# Nanobody substitutions at the surface of an acylphosphatase

The target is an acylphosphatase from Spirochaetales: MDEKNPLKAVHCKIFGIVQGVGFRYSAQAEARRLGLVGWVRNCSDGSVELYAEGSSAQLRQLVVWLHHGPPGAEVERVETKDAKPAGTFQRFSIT

The starting binder is a nanobody of 122 residues: QVQLQESGGGLVQPGGSLRLSCAASGFAVIDDVMSWVRQAPGEGREWVSYIFAGSTLTYYARSVKGRFTIARDNVKNTLYLLMDSLKSDDTAVYYCARISFSPDNFRASTHWGQGTQVTVSS

This is the structural model for those sequences.
Amino acid sequence: MDEKNPLKAVHCKIFGIVQGVGFRYSAQAEARRLGLVGWVRNCSDGSVELYAEGSSAQLRQLVVWLHHGPPGAEVERVETKDAKPAGTFQRFSIT
Amino acid sequence: QVQLQESGGGLVQPGGSLRLSCAASGFAVIDDVMSWVRQAPGEGREWVSYIFAGSTLTYYARSVKGRFTIARDNVKNTLYLLMDSLKSDDTAVYYCARISFSPDNFRASTHWGQGTQVTVSS
């Protein structure tokens, strides 16, 4: 099977008790485990914002994790939007 | 109407075992991501395990890996958590949760069960 895993991208915003609980650090670790690239940041409204690029399967696994987050987080809602991949990221960074 | 009903909790001594069940209706458990989440008294929620749609690919929290096993029975449309070598730290309400993705994007929704209490007492 000549499988082709086309590059996909997703933009997420995570709401709840998600800042001050190690969310960004844990999201970076999970994204790296999944082989994803992109970034994560805290927003001034108390949410966490994340952008990731990779295969559809690995992005779905990350989105599943975002619904749970690390111990101590209380995730209320995850908003997702498909995004056009830039194809220029080399790693997953906290910004 | 999606519904999830947990059962199988109870009181058990350290080192013991339990099997939790989550009977599902309104969808097939093989078609979605199924998970177990626990919440101990005074603590936040801890994701315990999940099993991915259409496969045997699983993930476990480090605190339970090697002791707990997630499985599903597609005939009975039921999710299981087999818990061995139980410790007092495993005392919590255990919730079954379903994460379903829209067919053609990354939009997801979560449905939760009502929970079942597990108490590990010496």

The site combines a helical stretch of the target, from S56 to H68, with neighbouring strands that carry V10, T80 and D82. The nanobody's CDR1 and CDR2 loops meet the helix around target V64, while CDR3 lies across the helix and reaches the strands.

All structures and changes in binding described here come from computation, not experiment. Residues are numbered sequentially along each chain, without an antibody numbering scheme.

## What do F52Y and F106L do together?

With F52Y and F106L, computed binding goes up. In CDR2, Y52 keeps the old ring's contact with target Q61 but leaves V64. In CDR3, the smaller L106 still rests against target V10, L59 and R60 and keeps a backbone hydrogen bond to D82, giving up K8, S56 and the bond to T80.

Elsewhere, binder A108 gains a backbone hydrogen bond to target T80, and binder T110 bonds to target H67. Neither substitution can be credited alone, and both pass into the current lead.

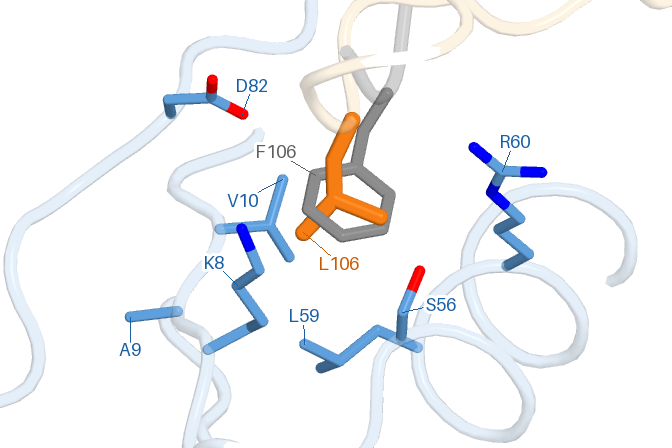
F106L among target K8, V10, L59, R60 and D82, with the old side chain gray, the new one orange and target residues blue. The close-ups each come from a single predicted structure, whose polar contacts are dashed; the discussion ignores those that don't recur across predictions.

## How does N105D fare?

N105D leaves predicted binding about the same and is not kept. This CDR3 residue lies against target D82 either way. Aspartate brings two negative charges close together, normally an unfavorable pairing, yet no clear penalty appears.

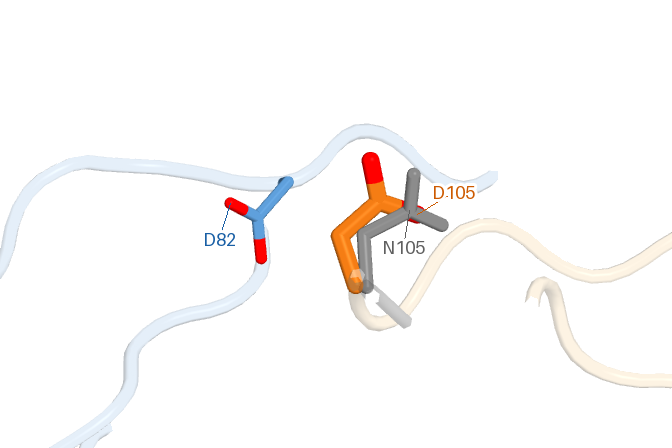
N105D beside target D82.

## What happens with L106W and A108K?

The variant with L106W and A108K ranks worse. Tryptophan keeps leucine's neighbours and adds target V63, T80 and K81, while position 108 trades its backbone bond to target T80 for contact with H67.

The whole nanobody shifts: binder Y52 reaches target E30 and L34, and binder W47 and I99 lose target H67. The extra bulk in CDR3 may force this rearrangement, though either substitution could be responsible.

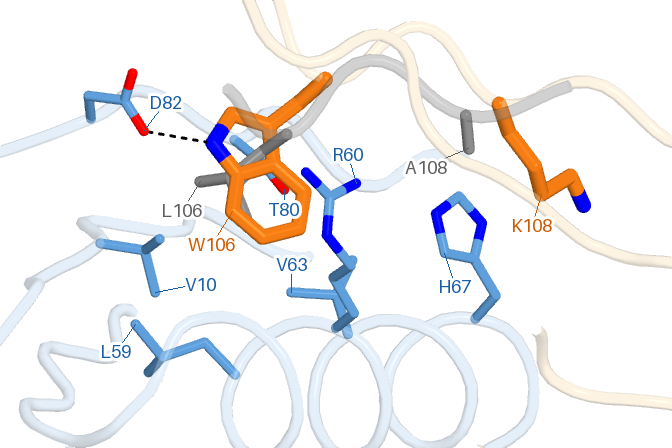
L106W and A108K near target V10, V63, H67 and T80, with the old binder laid onto the new pose.

## How about Y59L with L106W?

Y59L with L106W is predicted to bind far worse. In the current lead, Y59 of CDR2 leans on target H68, and binder L106 sits against target V10, L59 and R60. The variant has no reliable placement, so its contacts cannot be read. Tryptophan at 106 is common to this setback and the previous one, but it is not tested alone.

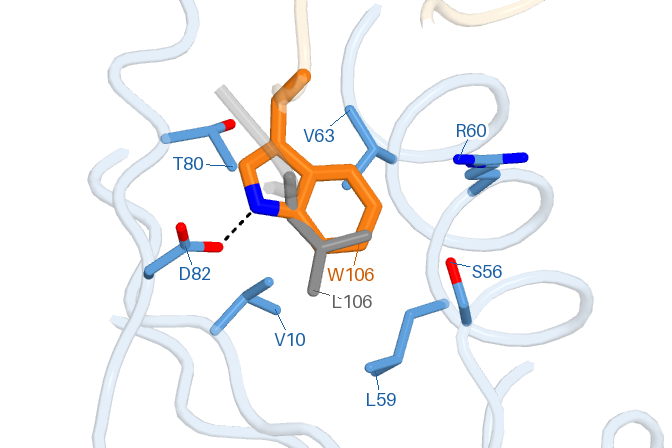
L106W amid target V10, L59, R60, V63 and D82.

## What is the effect of F101Y?

The predicted effect of F101Y is strongly negative. The CDR3 phenylalanine covers R60, V63 and V64 on the target helix, and with tyrosine no dependable binding arrangement emerges. The only addition is a hydroxyl, which suggests that this largely nonpolar patch lacks the room or a hydrogen-bond partner for it.

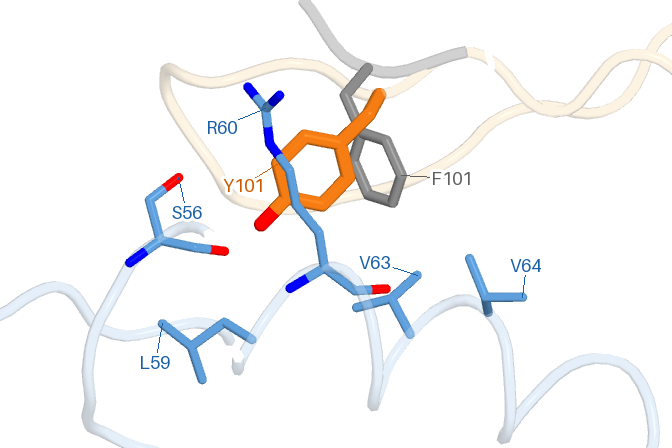
F101Y near target R60, V63 and V64, with the variant laid onto the earlier design's pose.

## Where does N105S rank?

N105S ranks far better and joins the current lead. Where asparagine simply rests against target D82, serine hydrogen-bonds to it and also makes a backbone bond to target R60. Binder L106 regains its backbone bond to target T80, although both it and binder S102 lose interactions with target R60. The short side chain plausibly lets CDR3 settle into a better hydrogen-bonding geometry.

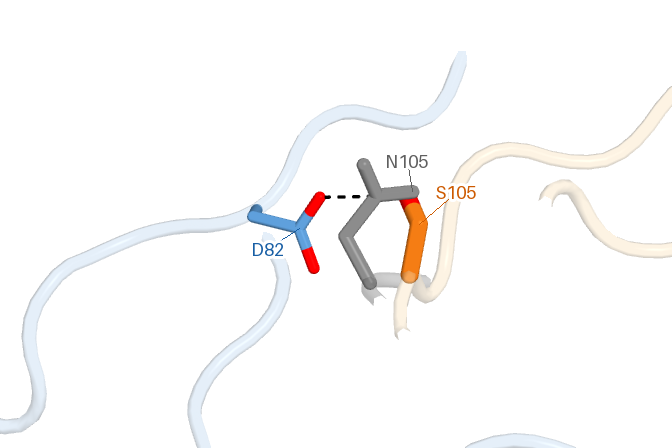
N105S next to target D82.

## What does I30R do?

Computed binding holds about steady with I30R, so isoleucine stays. Neither side chain at this CDR1 position makes lasting contact with the target, which probably explains why adding a charge matters so little.

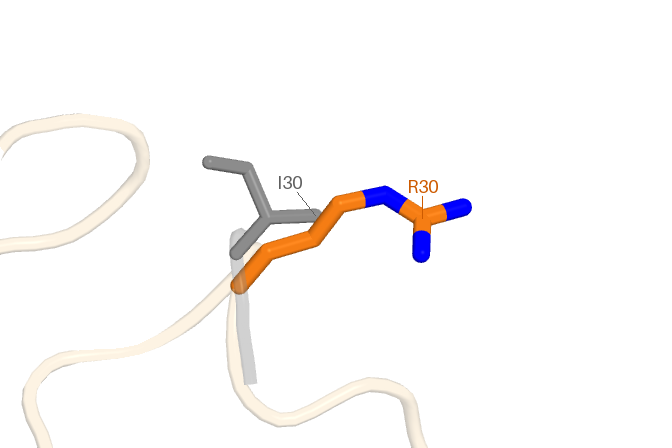
I30R, with no target residue close enough to be drawn.

## How does S105V compare?

With S105V, the modelled interface deteriorates sharply. Serine bonds to target D82 and R60, whereas the valine variant cannot be placed with confidence. Valine has no polar group and branches close to the backbone. Since asparagine and aspartate also trail serine, the position seems to favor a side chain that is both small and polar.

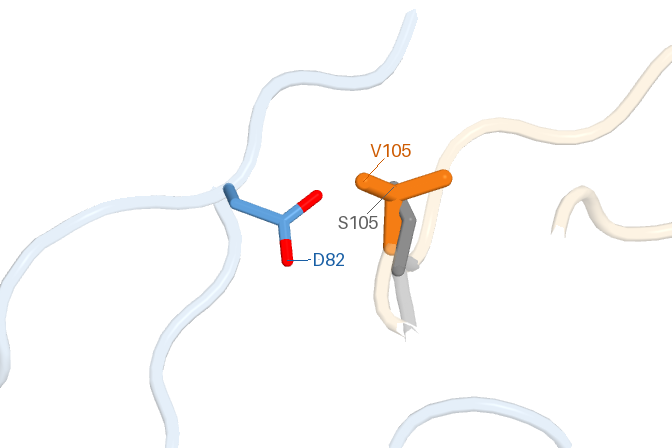
S105V alongside target D82.

## What follows from Y50N?

Y50N is predicted to bind worse. The CDR2 tyrosine lies against target V64 and H68 and hydrogen-bonds to H68, while the shorter asparagine only grazes them. Framework residue W47 also loses its packing and hydrogen bond with target H67. A large ring is probably needed to fill the space over the helix.

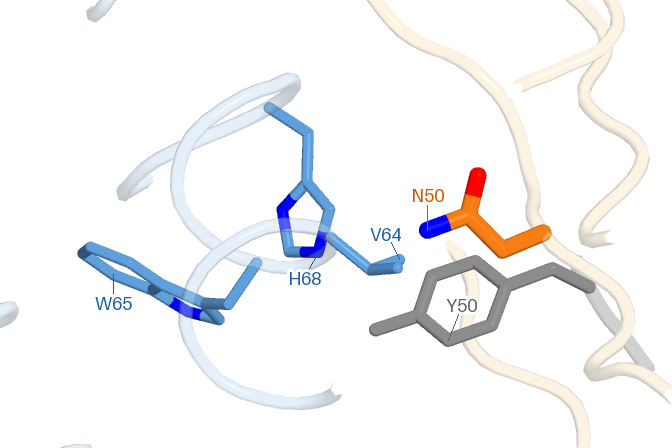
Y50N facing target V64, W65 and H68.

## What happens with Y52R?

Y52R ranks about level with the current lead, which keeps its tyrosine. The ring presses on target Q61, and arginine merely brushes it. Binder W47 again loses target H67, and binder Y50 loses its hydrogen bond to target H68. These losses carry no clear net cost here, hinting that the missing ring is what matters in Y50N.

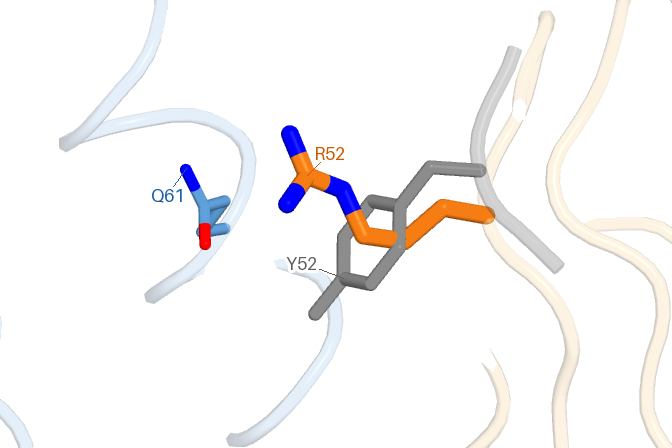
Y52R beside target Q61.

## How does R107K fare?

Computed binding goes down with R107K, although the positive charge is preserved. The CDR3 arginine makes only glancing contact with target T80, K81 and D82, and lysine does the same with T80 and D82. So small a difference does not explain the result.

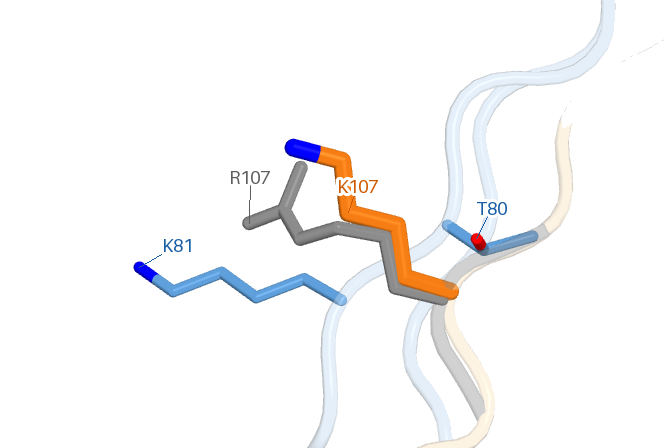
R107K near target T80 and K81.

## What do F101M and L106K do as a pair?

Together, F101M and L106K rank far worse. In the current lead, F101 covers target R60, V63 and V64, and L106 covers target V10 and L59. The variant yields no trustworthy pose. Replacing a flat ring with a flexible chain could hurt, as could putting a charge on a nonpolar patch, and the two effects cannot be separated.

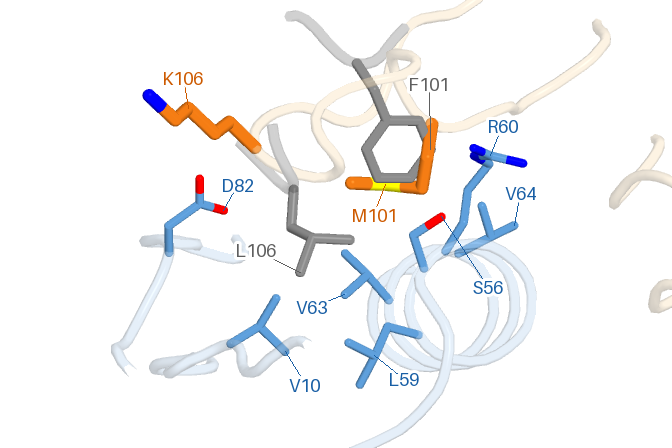
F101M and L106K among target V10, L59, R60, V63 and V64.

## What is the effect of Y50D?

Y50D sends computed binding steeply down. Aspartate still hydrogen-bonds to target H68 but loses the ring's packing on V64 and H68. Binder W47 lets go of target H67, while binder R45 gains a bond to the backbone of target V75. As with asparagine, a small polar group seems a poor replacement for the ring, and a charge beside valine may add to the cost.

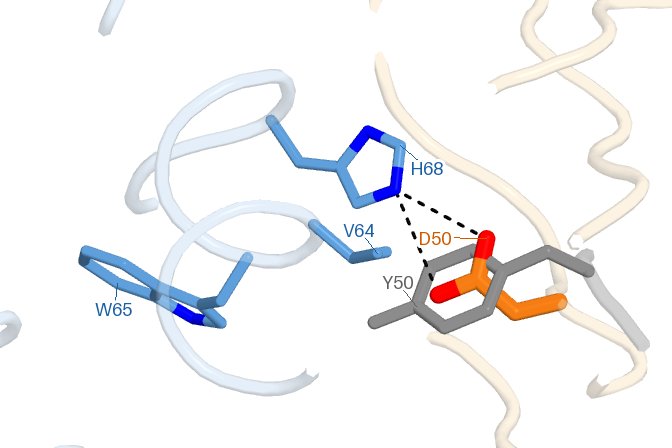
Y50D opposite target V64, W65 and H68.

## Where does T110L rank?

T110L ranks better and is carried forward. The CDR3 threonine hydrogen-bonds to target H67, whereas leucine makes only light contact with it. That bond appears dispensable, but the contacts do not reveal why leucine is preferred.

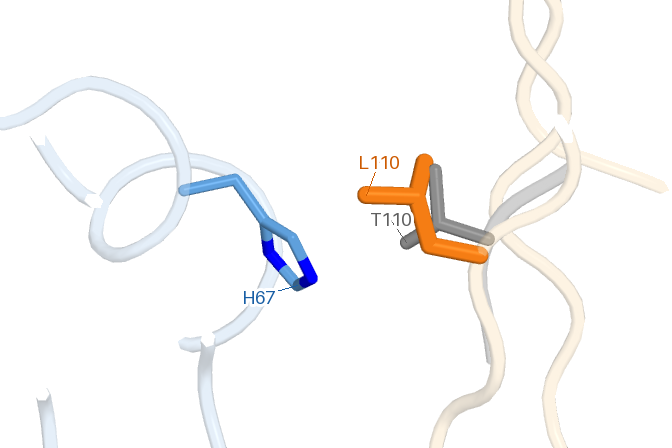
T110L next to target H67.

## What does R107I do?

The predicted effect of R107I is roughly neutral, and the current lead is unchanged. Isoleucine skims target T80, K81 and D82, much as arginine skims T80 and D82. Position 107 apparently needs no positive charge, so charge cannot account for the lysine result either.

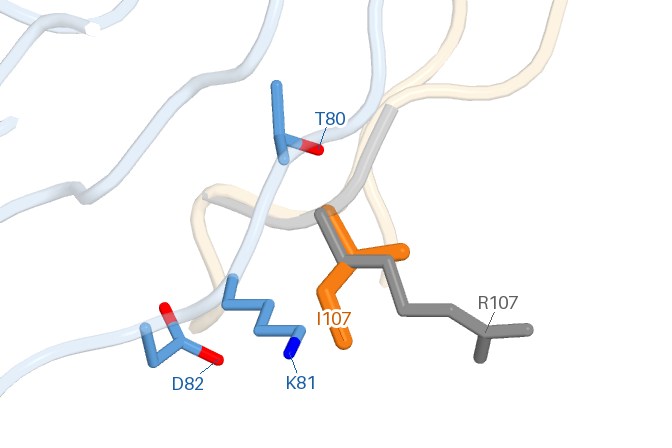
R107I by target T80, K81 and D82.

## How about S102E with R107I?

With S102E and R107I, the modelled interface improves, and both enter the current lead. The two CDR3 positions stay at the fringe, 102 near target R60 and 107 near target T80 to D82, while binder L106 recovers its packing on target R60.

Because R107I alone changes little, the gain points to S102E, by itself or in concert with isoleucine. Glutamate may be attracted to the positive target R60, though no salt bridge appears.

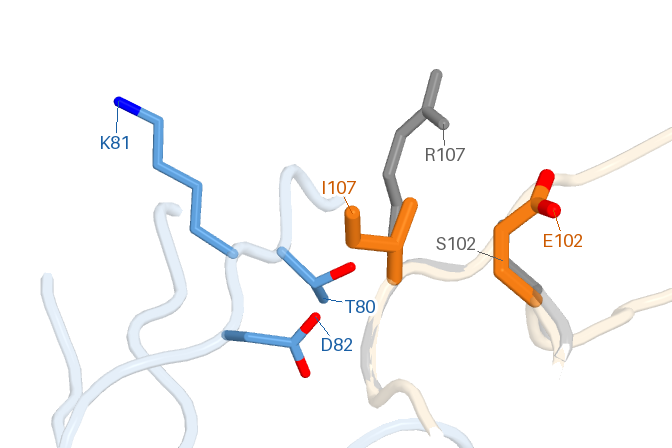
S102E and R107I, shown with target T80, K81 and D82.

## What follows from Y52S and I107T?

The variant with Y52S and I107T is predicted to bind far worse. Binder Y52, which now lies against both target Q61 and V64, becomes a serine with no stable contact. Threonine at 107 keeps the same faint contacts as isoleucine. Lost bulk at 52 is the likelier cause, and would fit the tolerance for a long arginine there, but neither substitution is isolated.

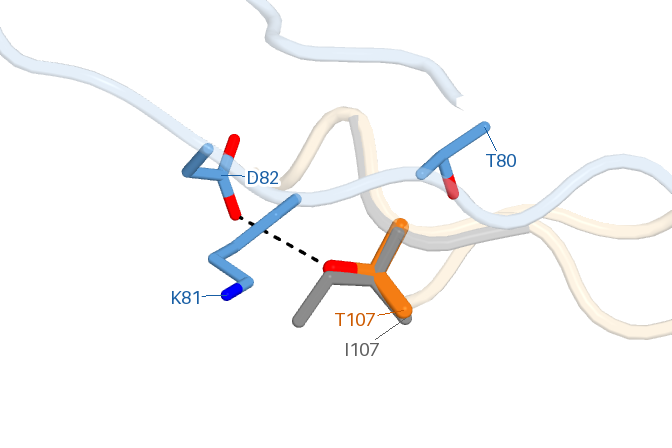
I107T near target T80, K81 and D82.

## How does L106R compare?

L106R makes the modelled interface deteriorate greatly. Arginine retains target V10 and L59 and the backbone bonds to T80 and D82. It loses target R60 but adds contact with K8, a hydrogen bond to S56 and a salt bridge with D82. These additions may fail to repay the cost of drawing a charge out of water, close to the positive target K8 and R60.

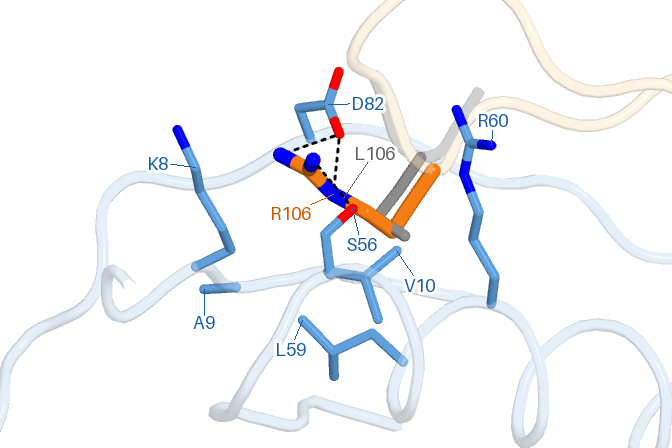
L106R among target K8, V10, S56, L59, R60 and D82.

## The resulting design

The best design carries F52Y, S102E, N105S, F106L, R107I and T110L. It is predicted to bind far better than the start, and its interface is modelled with confidence.

Its sequence is: QVQLQESGGGLVQPGGSLRLSCAASGFAVIDDVMSWVRQAPGEGREWVSYIYAGSTLTYYARSVKGRFTIARDNVKNTLYLLMDSLKSDDTAVYYCARISFEPDSLIASLHWGQGTQVTVSS

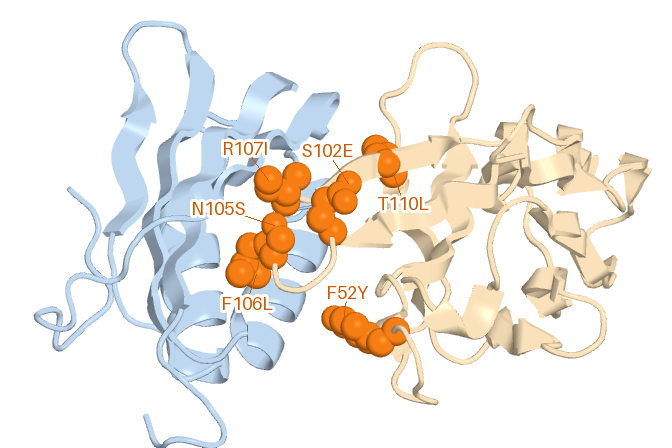
The final complex, with the target pale blue, the binder pale orange and side chains that differ from the start as orange spheres.

## What this target wants from a binder

The predictions favor broad nonpolar and aromatic cover for the target helix. Binder V33, Y50, Y52, I99 and F101 gather around target V64, while binder W47 and Y59 join Y50 at target H68. Phenylalanine is preferred to tyrosine at 101, and tyrosine to short polar residues at 50. Position 52 accepts tyrosine or arginine, but shrinking it looks risky.

Toward the strands, they favor a small serine at binder 105, bonded to target D82, and a leucine at binder 106 against target V10 and L59. Backbone hydrogen bonds tie binder L106 and A108 to the target strand bearing T80. At the binder's margins, leucine at 110 and glutamate at 102 with isoleucine at 107 rank well, for less certain reasons.

The choices to avoid are valine at 105, lysine at 107 and arginine at 106. Tryptophan and lysine at 106 are also suspect, though seen only in pairs. On this surface, predicted binding seems to depend more on each side chain's size and polarity than on adding contacts.